Client: How does a small protein grip a surface that mixes greasy side chains, charged groups and strand backbone, and repay the cost of displacing its water? My target is a FeS cluster biogenesis domain-containing protein from Chromatiales.

The target sequence: MSNETRDQAAERARALPEADRLSLTEAAATHIGGLMKNEPSALGLRVGVKKSGCSGFGYVMDFARDIEQDDYAFDCDGLFLICDAESFPMLKGSTLDYVVNGLSRLLQFKNPNVVDSCGCGESFTVKETSPAHV

My starting minibinder, 87 residues long: DYYREIKVVGVPQPDGRYMFYIFLSYEENGEPAVALTDFVVENEEEFREYLEELGEFFSEEDIEEMLRFFREVRREERRMEMRIRRR

Predicted structure:
């Protein structure tokens, strides 16, 4: 029991302003819900960021099997997006969408924090710098 | 240089088919990107056809590696994962 429960993480997420919460479009929720039928141990879809080369960060996605301390769990009509506390500031207000481009059918992440900052020189854009550079 | 990372999950289905889903984590031209796609196939030929339709994301080497993975999923008849990292 080193981890928290999904209910605890969900309560934490409900305390956030609605505009900061992560969300799914209806199309994305339907698609992920279908996939999760093949992942019975999954608590939801974990989304986060990791250090990446040129951009300073990249997105990660995986099914979550546990809840870590201080995780947020966003309840999207019974489907949960789970985000760790370190990733959340970079991702707040983001929406996950299911997009079809010809033959490509992809879940894509719309993050207002990155789009607004791209190319403008704001420290937030490509500077998800690891603490080791402080 | 960047890593391009592909995570492939194969899940045998009760009806004898195989579900696959693919997580793509990558960065191109300074833009971070992530994608998730999935499909259900009956056999290796269908699996190859789906991968070829997504050829903008996969090299021929990637496709061959994923075909070997399909054969392992079929042989083992259980949920399996693999990862591919490319530059």
């Amino acid at each position: 029991m080193s981890n928290e429960t999904r209910d605890q993480a969900a309560e934490r997420a409900r305390a956030l302003p609605e505009a900061d919460r992560l969300s799914l479009t209806e199309a994305a929720a339907t698609h992920i819900g279908g996939l999760m039928k093949n992942e019975p141990s999954a608590l939801g879809l974990r989304v986060g960021v990791k250090k990446s080369g040129c951009s300073g960060f990249g997105y990660v996605m995986d099914f979550a099997r546990d809840i870590e301390q201080d995780d947020y769990a966003f309840d999207c009509d019974g489907l949960f997006l789970i985000c760790d506390a370190e990733s959340f500031p970079m991702l707040k207000g983001s929406t996950l969408d299911y997009v079809v481009n010809g033959l490509s059918r992809l879940l894509q992440f719309k993050n207002p924090n990155v789009v607004d900052s791209c190319g403008c020189g704001e420290s937030f854009t490509v500077k998800e710098t690891s603490p080791a550079h402080v | 240089d960047y890593y391009r990372e592909i995570k492939v999950v194969g899940v045998p289905q009760p009806d004898g088919r195989y579900m696959f889903y693919i997580f793509l984590s990558y960065e191109e031209n300074g833009e971070p990107a992530v994608a998730l796609t999935d499909f259900v196939v009956e056999n290796e030929e269908e699996f190859r056809e789906y991968l070829e339709e997504l050829g903008e994301f996969f090299s021929e080497e990637d496709i061959e590696e994923m075909l070997r993975f399909f054969r392992e999923v079929r042989r083992e008849e259980r949920r399996m994962e693999m990862r591919i990292r490319r530059r």

Consultant: The structures here are modeled, so every effect on binding is a prediction too, and nothing is measured. Each swap changes the binder, and each variant is compared with the working design, the best so far.

Client: Binder Tyr2, in a loop, grazes target Cys54. Assess whether Y2H damages binding.

Consultant: It doesn't; predicted binding is stable. The binder shifts, His2 finds no steady partner, and binder Glu81 nears the like-charged target Asp62. The original contact probably contributes little. The starting design stays.

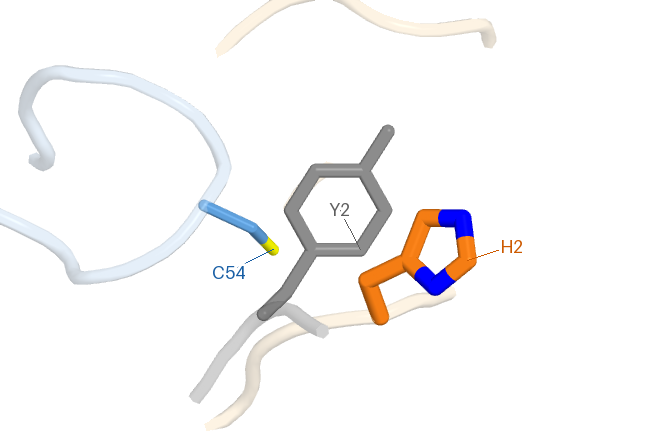
Y2H near target Cys54, with the old binder overlaid on the new pose; the old side chain is gray, the new one orange and target residues blue. Only one of the repeated predictions is pictured each time, with dashes for its possible hydrogen bonds; some don't hold up in repeat predictions, and the text doesn't count them.

Client: Binder Ser25, in strand 2, hydrogen-bonds to the backbone of target Tyr59, and binder Ala35, in strand 3, rests on target Leu106. Does S25T+A35G make the binder stick better?

Consultant: No, predicted binding stays roughly level, and neither swap is kept. Thr25 only brushes target Tyr59, as Gly35 does target Met61 and Leu107. Neither original contact seems essential.

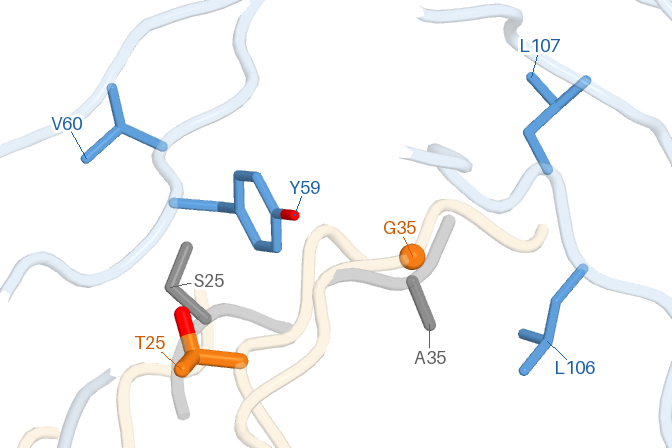
S25T+A35G with target Tyr59, Val60, Leu106 and Leu107.

Client: Binder Lys7, in strand 1, forms a salt bridge with target Asp62. Binder Phe23, in strand 2, lies against target Met61, Asp62 and Phe63. Does K7R+F23L make the association less stable?

Consultant: Yes, the modeled association is far less stable, with no reliable placement of the binder. Arginine keeps the positive charge, so I suspect the loss of the broad aromatic ring, though the swaps aren't separated.

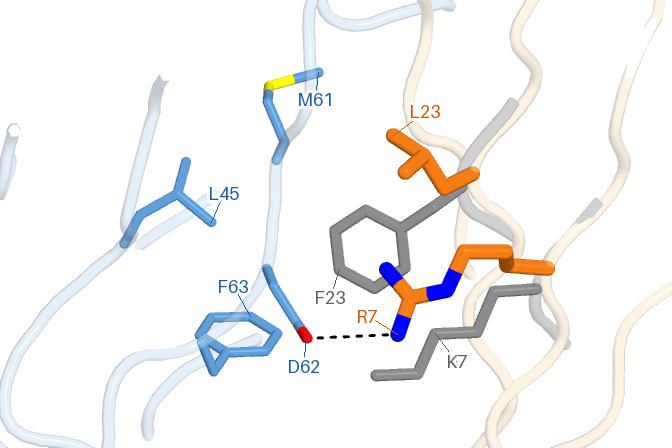
K7R+F23L with target Leu45, Met61, Asp62 and Phe63.

Client: Binder Arg79, in a loop, pairs with target Glu39 but sits near the positive target Arg65. Assess whether R79Y damages binding.

Consultant: It does; predicted binding suffers, and the binder's position becomes uncertain. The salt bridge is probably worth more than any relief from repulsion.

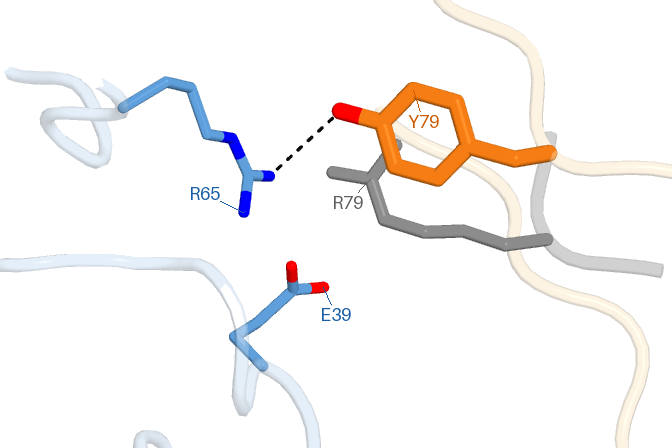
R79Y with target Glu39 and Arg65.

Client: In strand 3, binder Pro32 and Val34 both contact target Tyr59, and the valine also reaches target Met61 and Phe109. I'd like your view: does P32M+V34N improve the grip?

Consultant: No, predicted binding is far worse, with no trustworthy arrangement to inspect. Asparagine may put a polar amide into a greasy patch, while losing proline may loosen the backbone. Either could be responsible.

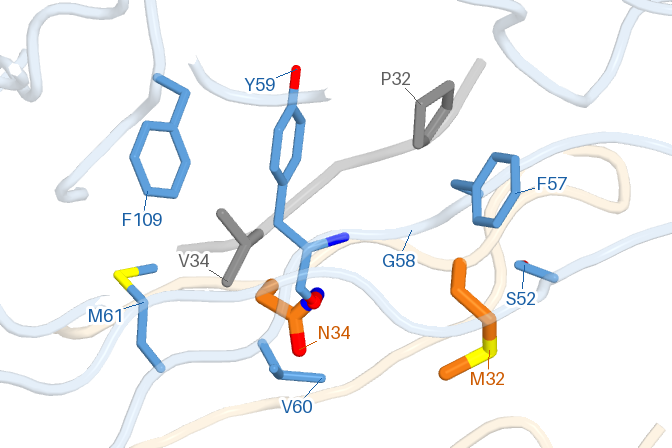
P32M+V34N with target Phe57, Tyr59, Met61 and Phe109.

Client: Binder Glu5, in strand 1, forms a salt bridge with target Lys50. Binder Tyr21, in strand 2, nestles against target Leu35, Glu39 and Phe63, hydrogen-bonding to the glutamate. Does E5Y+Y21N destabilize the association?

Consultant: Yes, it is predicted to be far less stable, and no dependable pose emerges. Losing the charge pair, the ring's contacts or both could explain it.

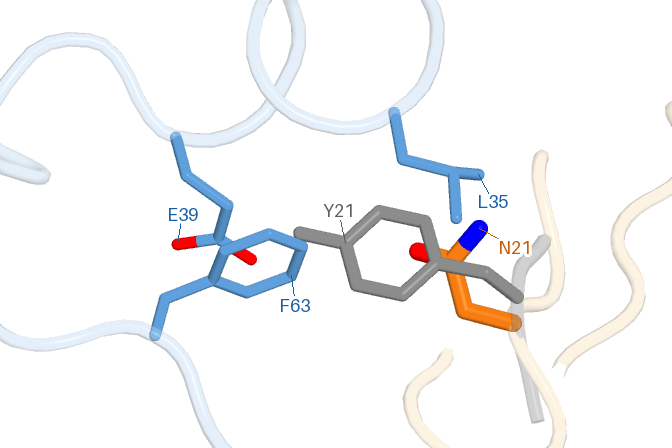
Y21N with target Leu35, Glu39 and Phe63.

Client: Binder Met19, in strand 2, touches target Leu35 and Asn38, while binder Glu31, in strand 3, has no steady partner. Assess whether M19R+E31Q damages binding.

Consultant: It doesn't; predicted binding improves, and this becomes the working design. Arg19 still leans on target Asn38, Gln31 grazes target Val114, and binder Leu36 gains contact with target Met61. Arginine may suit a polar rim, or neutral glutamine may approach the valine more easily, but neither earns the credit alone.

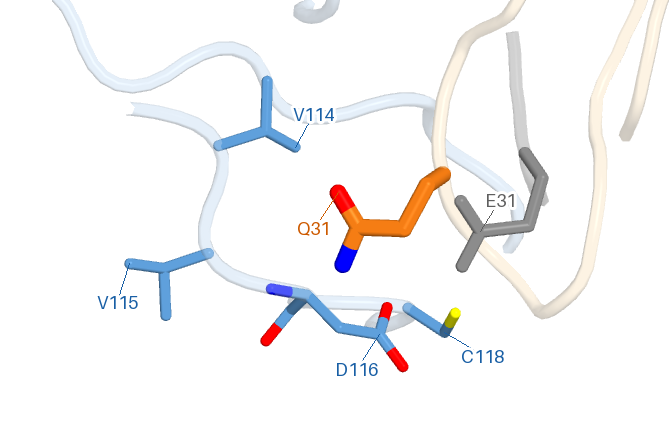
E31Q with target Val114, Val115, Asp116 and Cys118.

Client: Binder Tyr26, in strand 2, brushes target Gln108. Binder Thr37, in strand 3, hydrogen-bonds to the backbone of target Arg105 and rests on target Leu106. Does Y26L+T37S make the binder stick better?

Consultant: No, it makes predicted binding worse. Leu26 has no steady contact, and Ser37 only skims target Leu35. In the shifted pose, binder Val34 gains packing and a backbone hydrogen bond with target Leu107, while binder Ala35 leaves target Leu106. Threonine's methyl group may help keep the strand aligned, though the other swap could matter too.

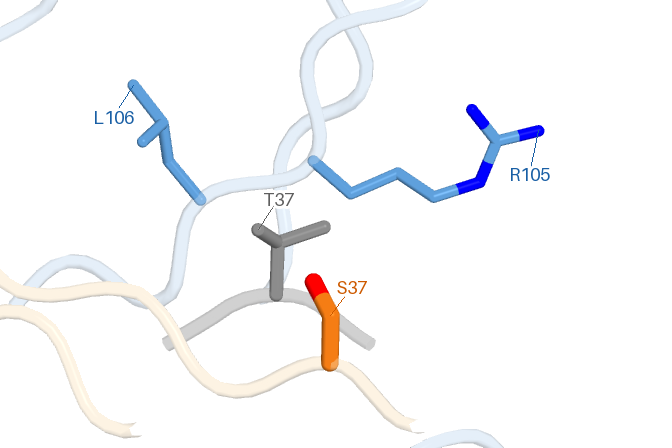
T37S with target Arg105 and Leu106.

Client: Binder Ala35 sits on target Leu106. Its neighbor Leu36 contacts target Met61 and Leu107, pairing backbones with the latter. Does A35E+L36G make the association less stable?

Consultant: Yes, far less stable in the prediction, with no convincing placement. Glycine removes the greasy side chain and tends to weaken strands, while glutamate may bring an unwelcome charge beside the target's leucine.

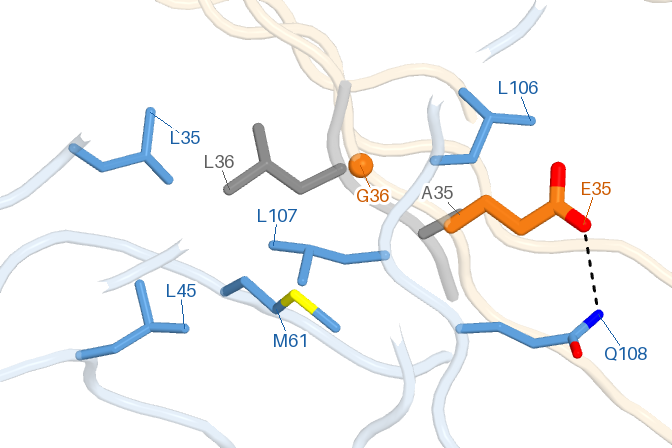
A35E+L36G with target Met61, Leu106, Leu107 and Gln108.

Client: Binder Ala33 lightly touches target Tyr59, along the strand from binder Leu36 with its packing and backbone bond. Assess whether A33L+L36V damages binding.

Consultant: It does; modeled binding suffers. The binder shifts, and Leu33 meets target Gln108. Val36 contacts target Leu35, Met61 and Leu107 but loses the backbone hydrogen bond. Added side-chain contact apparently fails to make up for disturbed strand pairing, whichever swap causes it.

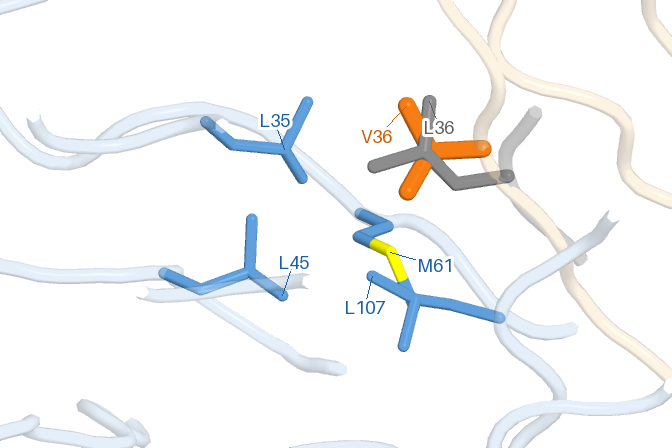
L36V with target Leu35, Leu45, Met61 and Leu107.

Client: Return to binder Tyr21, against target Leu35, Glu39 and Phe63. Does Y21N alone make the binder stick better?

Consultant: No, predicted binding is far worse, and the binder cannot be placed reliably. This swap is thus enough to do the harm without E5Y. Asparagine is probably too short to replace the ring's packing or reach target Glu39.

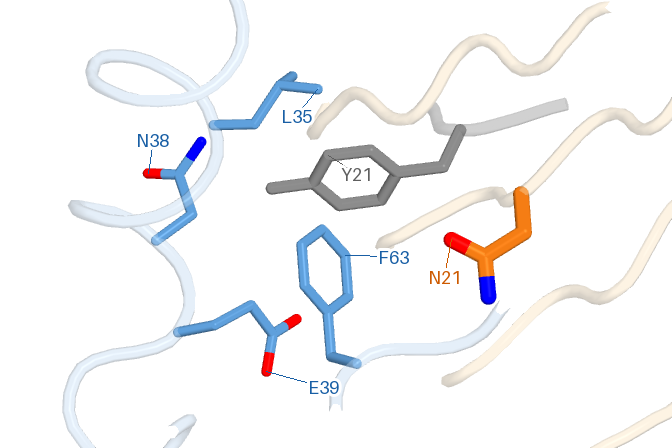
Y21N with target Leu35, Asn38, Glu39 and Phe63.

Client: Binder Asp1, at the chain's tip, grazes target Gly121, and binder Gly55, in helix 1, has no steady target contact. Does D1S+G55R destabilize the association?

Consultant: No, the predicted association becomes more stable, and both swaps join the working design. The pose shifts and Ser1 brushes target Ser52, while Arg55 has no lasting partner. These contacts don't explain the gain, though replacing glycine may steady the helix.

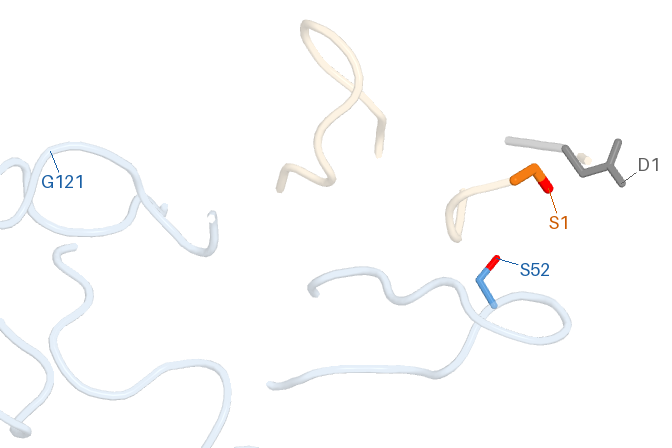
D1S with target Ser52 and Gly121.

Client: Binder Glu56, in helix 1, hydrogen-bonds to target Ser104 in the starting design but now has no steady contact. Assess whether E56Q damages binding.

Consultant: It doesn't; computed binding improves, and the swap is kept. Gln56 has no steady contact either. Elsewhere, binder Ala35 gains contact with target Gln108, and binder Arg85 no longer sits near the like-charged target Lys50. The benefit looks indirect, and its route is unclear.

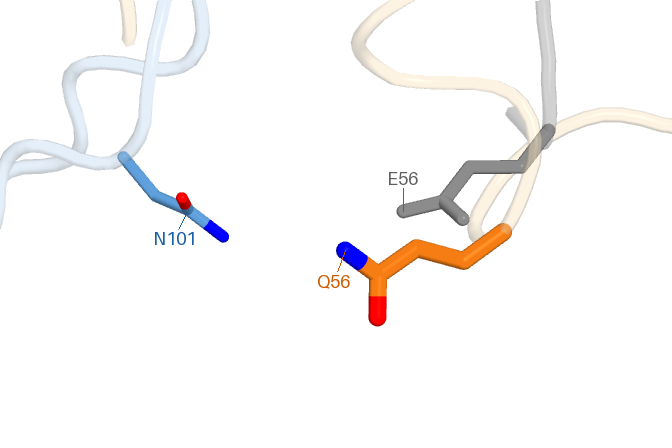
E56Q with target Asn101.

Client: Binder Val34 now contacts target Tyr59, Val60, Met61 and Phe109, pairing backbones with the phenylalanine. Binder Leu36 still holds target Met61 and Leu107. Does V34K+L36F tighten the grip?

Consultant: No, predicted binding is far worse, leaving no credible pose. Lysine may bury a charge among nonpolar groups, and phenylalanine may crowd the paired strands.

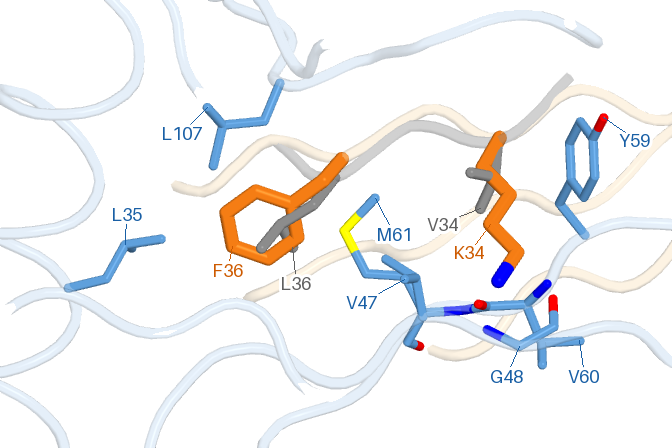
V34K+L36F overlaid on the earlier design's pose, with target Tyr59, Val60, Met61 and Leu107.

Client: Binder Phe23 covers target Met61, Asp62 and Phe63, and binder Tyr50, in helix 1, rests on target Leu103. Does F23V+Y50F make the association less stable?

Consultant: Yes, the modeled association is far less stable. Val23 merely skims target Met61, and Phe50 has no steady contact. The pose shifts, separating binder Val34 from target Val60 and binder Ala35 from target Gln108. Both variants that shrink Phe23 fare badly, suggesting that its ring matters, although each carries a second swap.

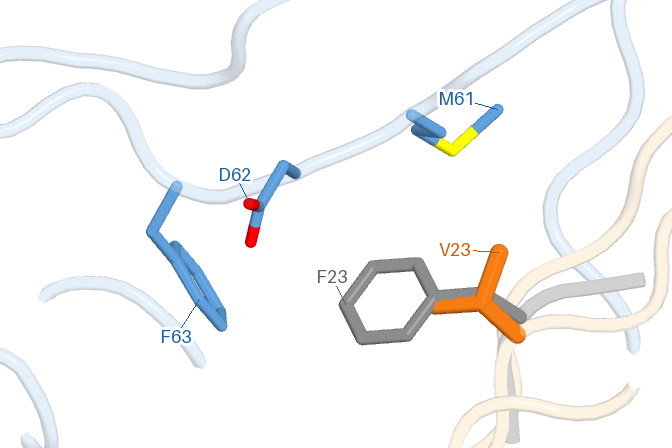
F23V with target Met61, Asp62 and Phe63.

Client: Binder Val34 sits among target Tyr59, Val60, Met61 and Phe109, and binder Phe57, in helix 1, touches target Leu106. Assess whether V34A+F57Y damages binding.

Consultant: It doesn't; predicted binding is about the same, so the working design stays. Ala34 loses packing with target Phe109 but keeps the backbone bond and its other partners, and Tyr57 still touches target Leu106. Binder Glu53 gains a backbone hydrogen bond to target Ser104, while binder Leu36 loses target Met61. Position 34 seems to tolerate a smaller side chain that stays nonpolar.

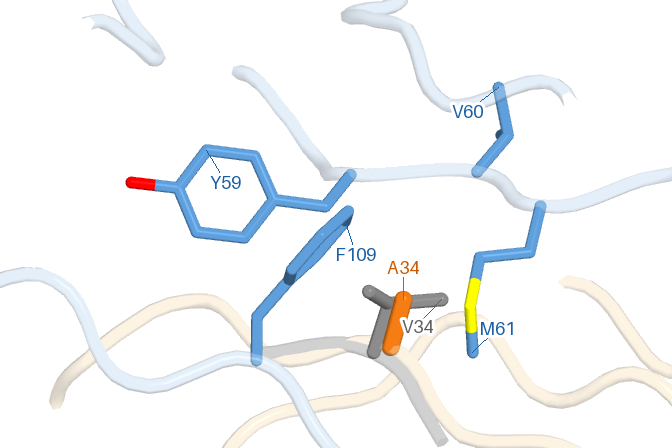
V34A with target Tyr59, Val60, Met61 and Phe109.

Client: Which design comes out best overall?

Consultant: The one carrying D1S+M19R+E31Q+G55R+E56Q, which is predicted to bind far better than the start, with a confidently modeled interface.

Its sequence: SYYREIKVVGVPQPDGRYRFYIFLSYEENGQPAVALTDFVVENEEEFREYLEELRQFFSEEDIEEMLRFFREVRREERRMEMRIRRR

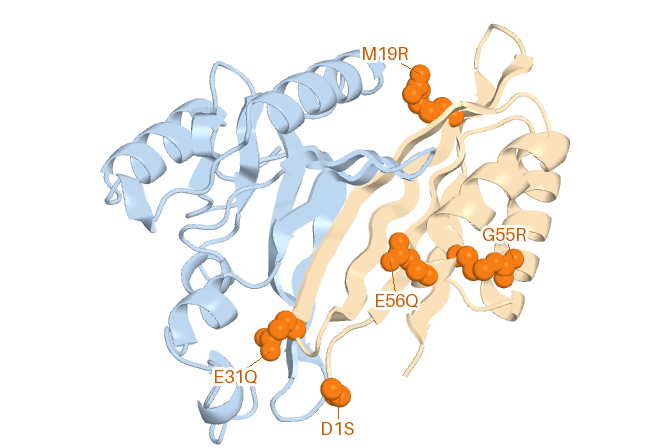
The final complex, with the target pale blue, the binder pale orange and side chains that differ from the start as orange spheres.

Client: What does this target want from a binder?

Consultant: The predictions favor aromatic rings on binder strand 2. The clearest case is Tyr21, against target Leu35, Glu39 and Phe63, with Phe23 probably needed over target Met61 and Phe63. They also favor pairing strand 3 with the backbone of target Leu107 and Phe109, using valine or alanine at binder position 34, leucine at 36 and threonine at 37, though that evidence comes from double swaps.

Around this core, they favor keeping binder Arg79 paired with target Glu39, and glutamine over glutamate at binder position 56. The gains come from swaps at the rim or away from direct contact. For predicted binding, avoid shrinking the two rings, putting polar or charged side chains at binder position 34, or disturbing the strand pairing.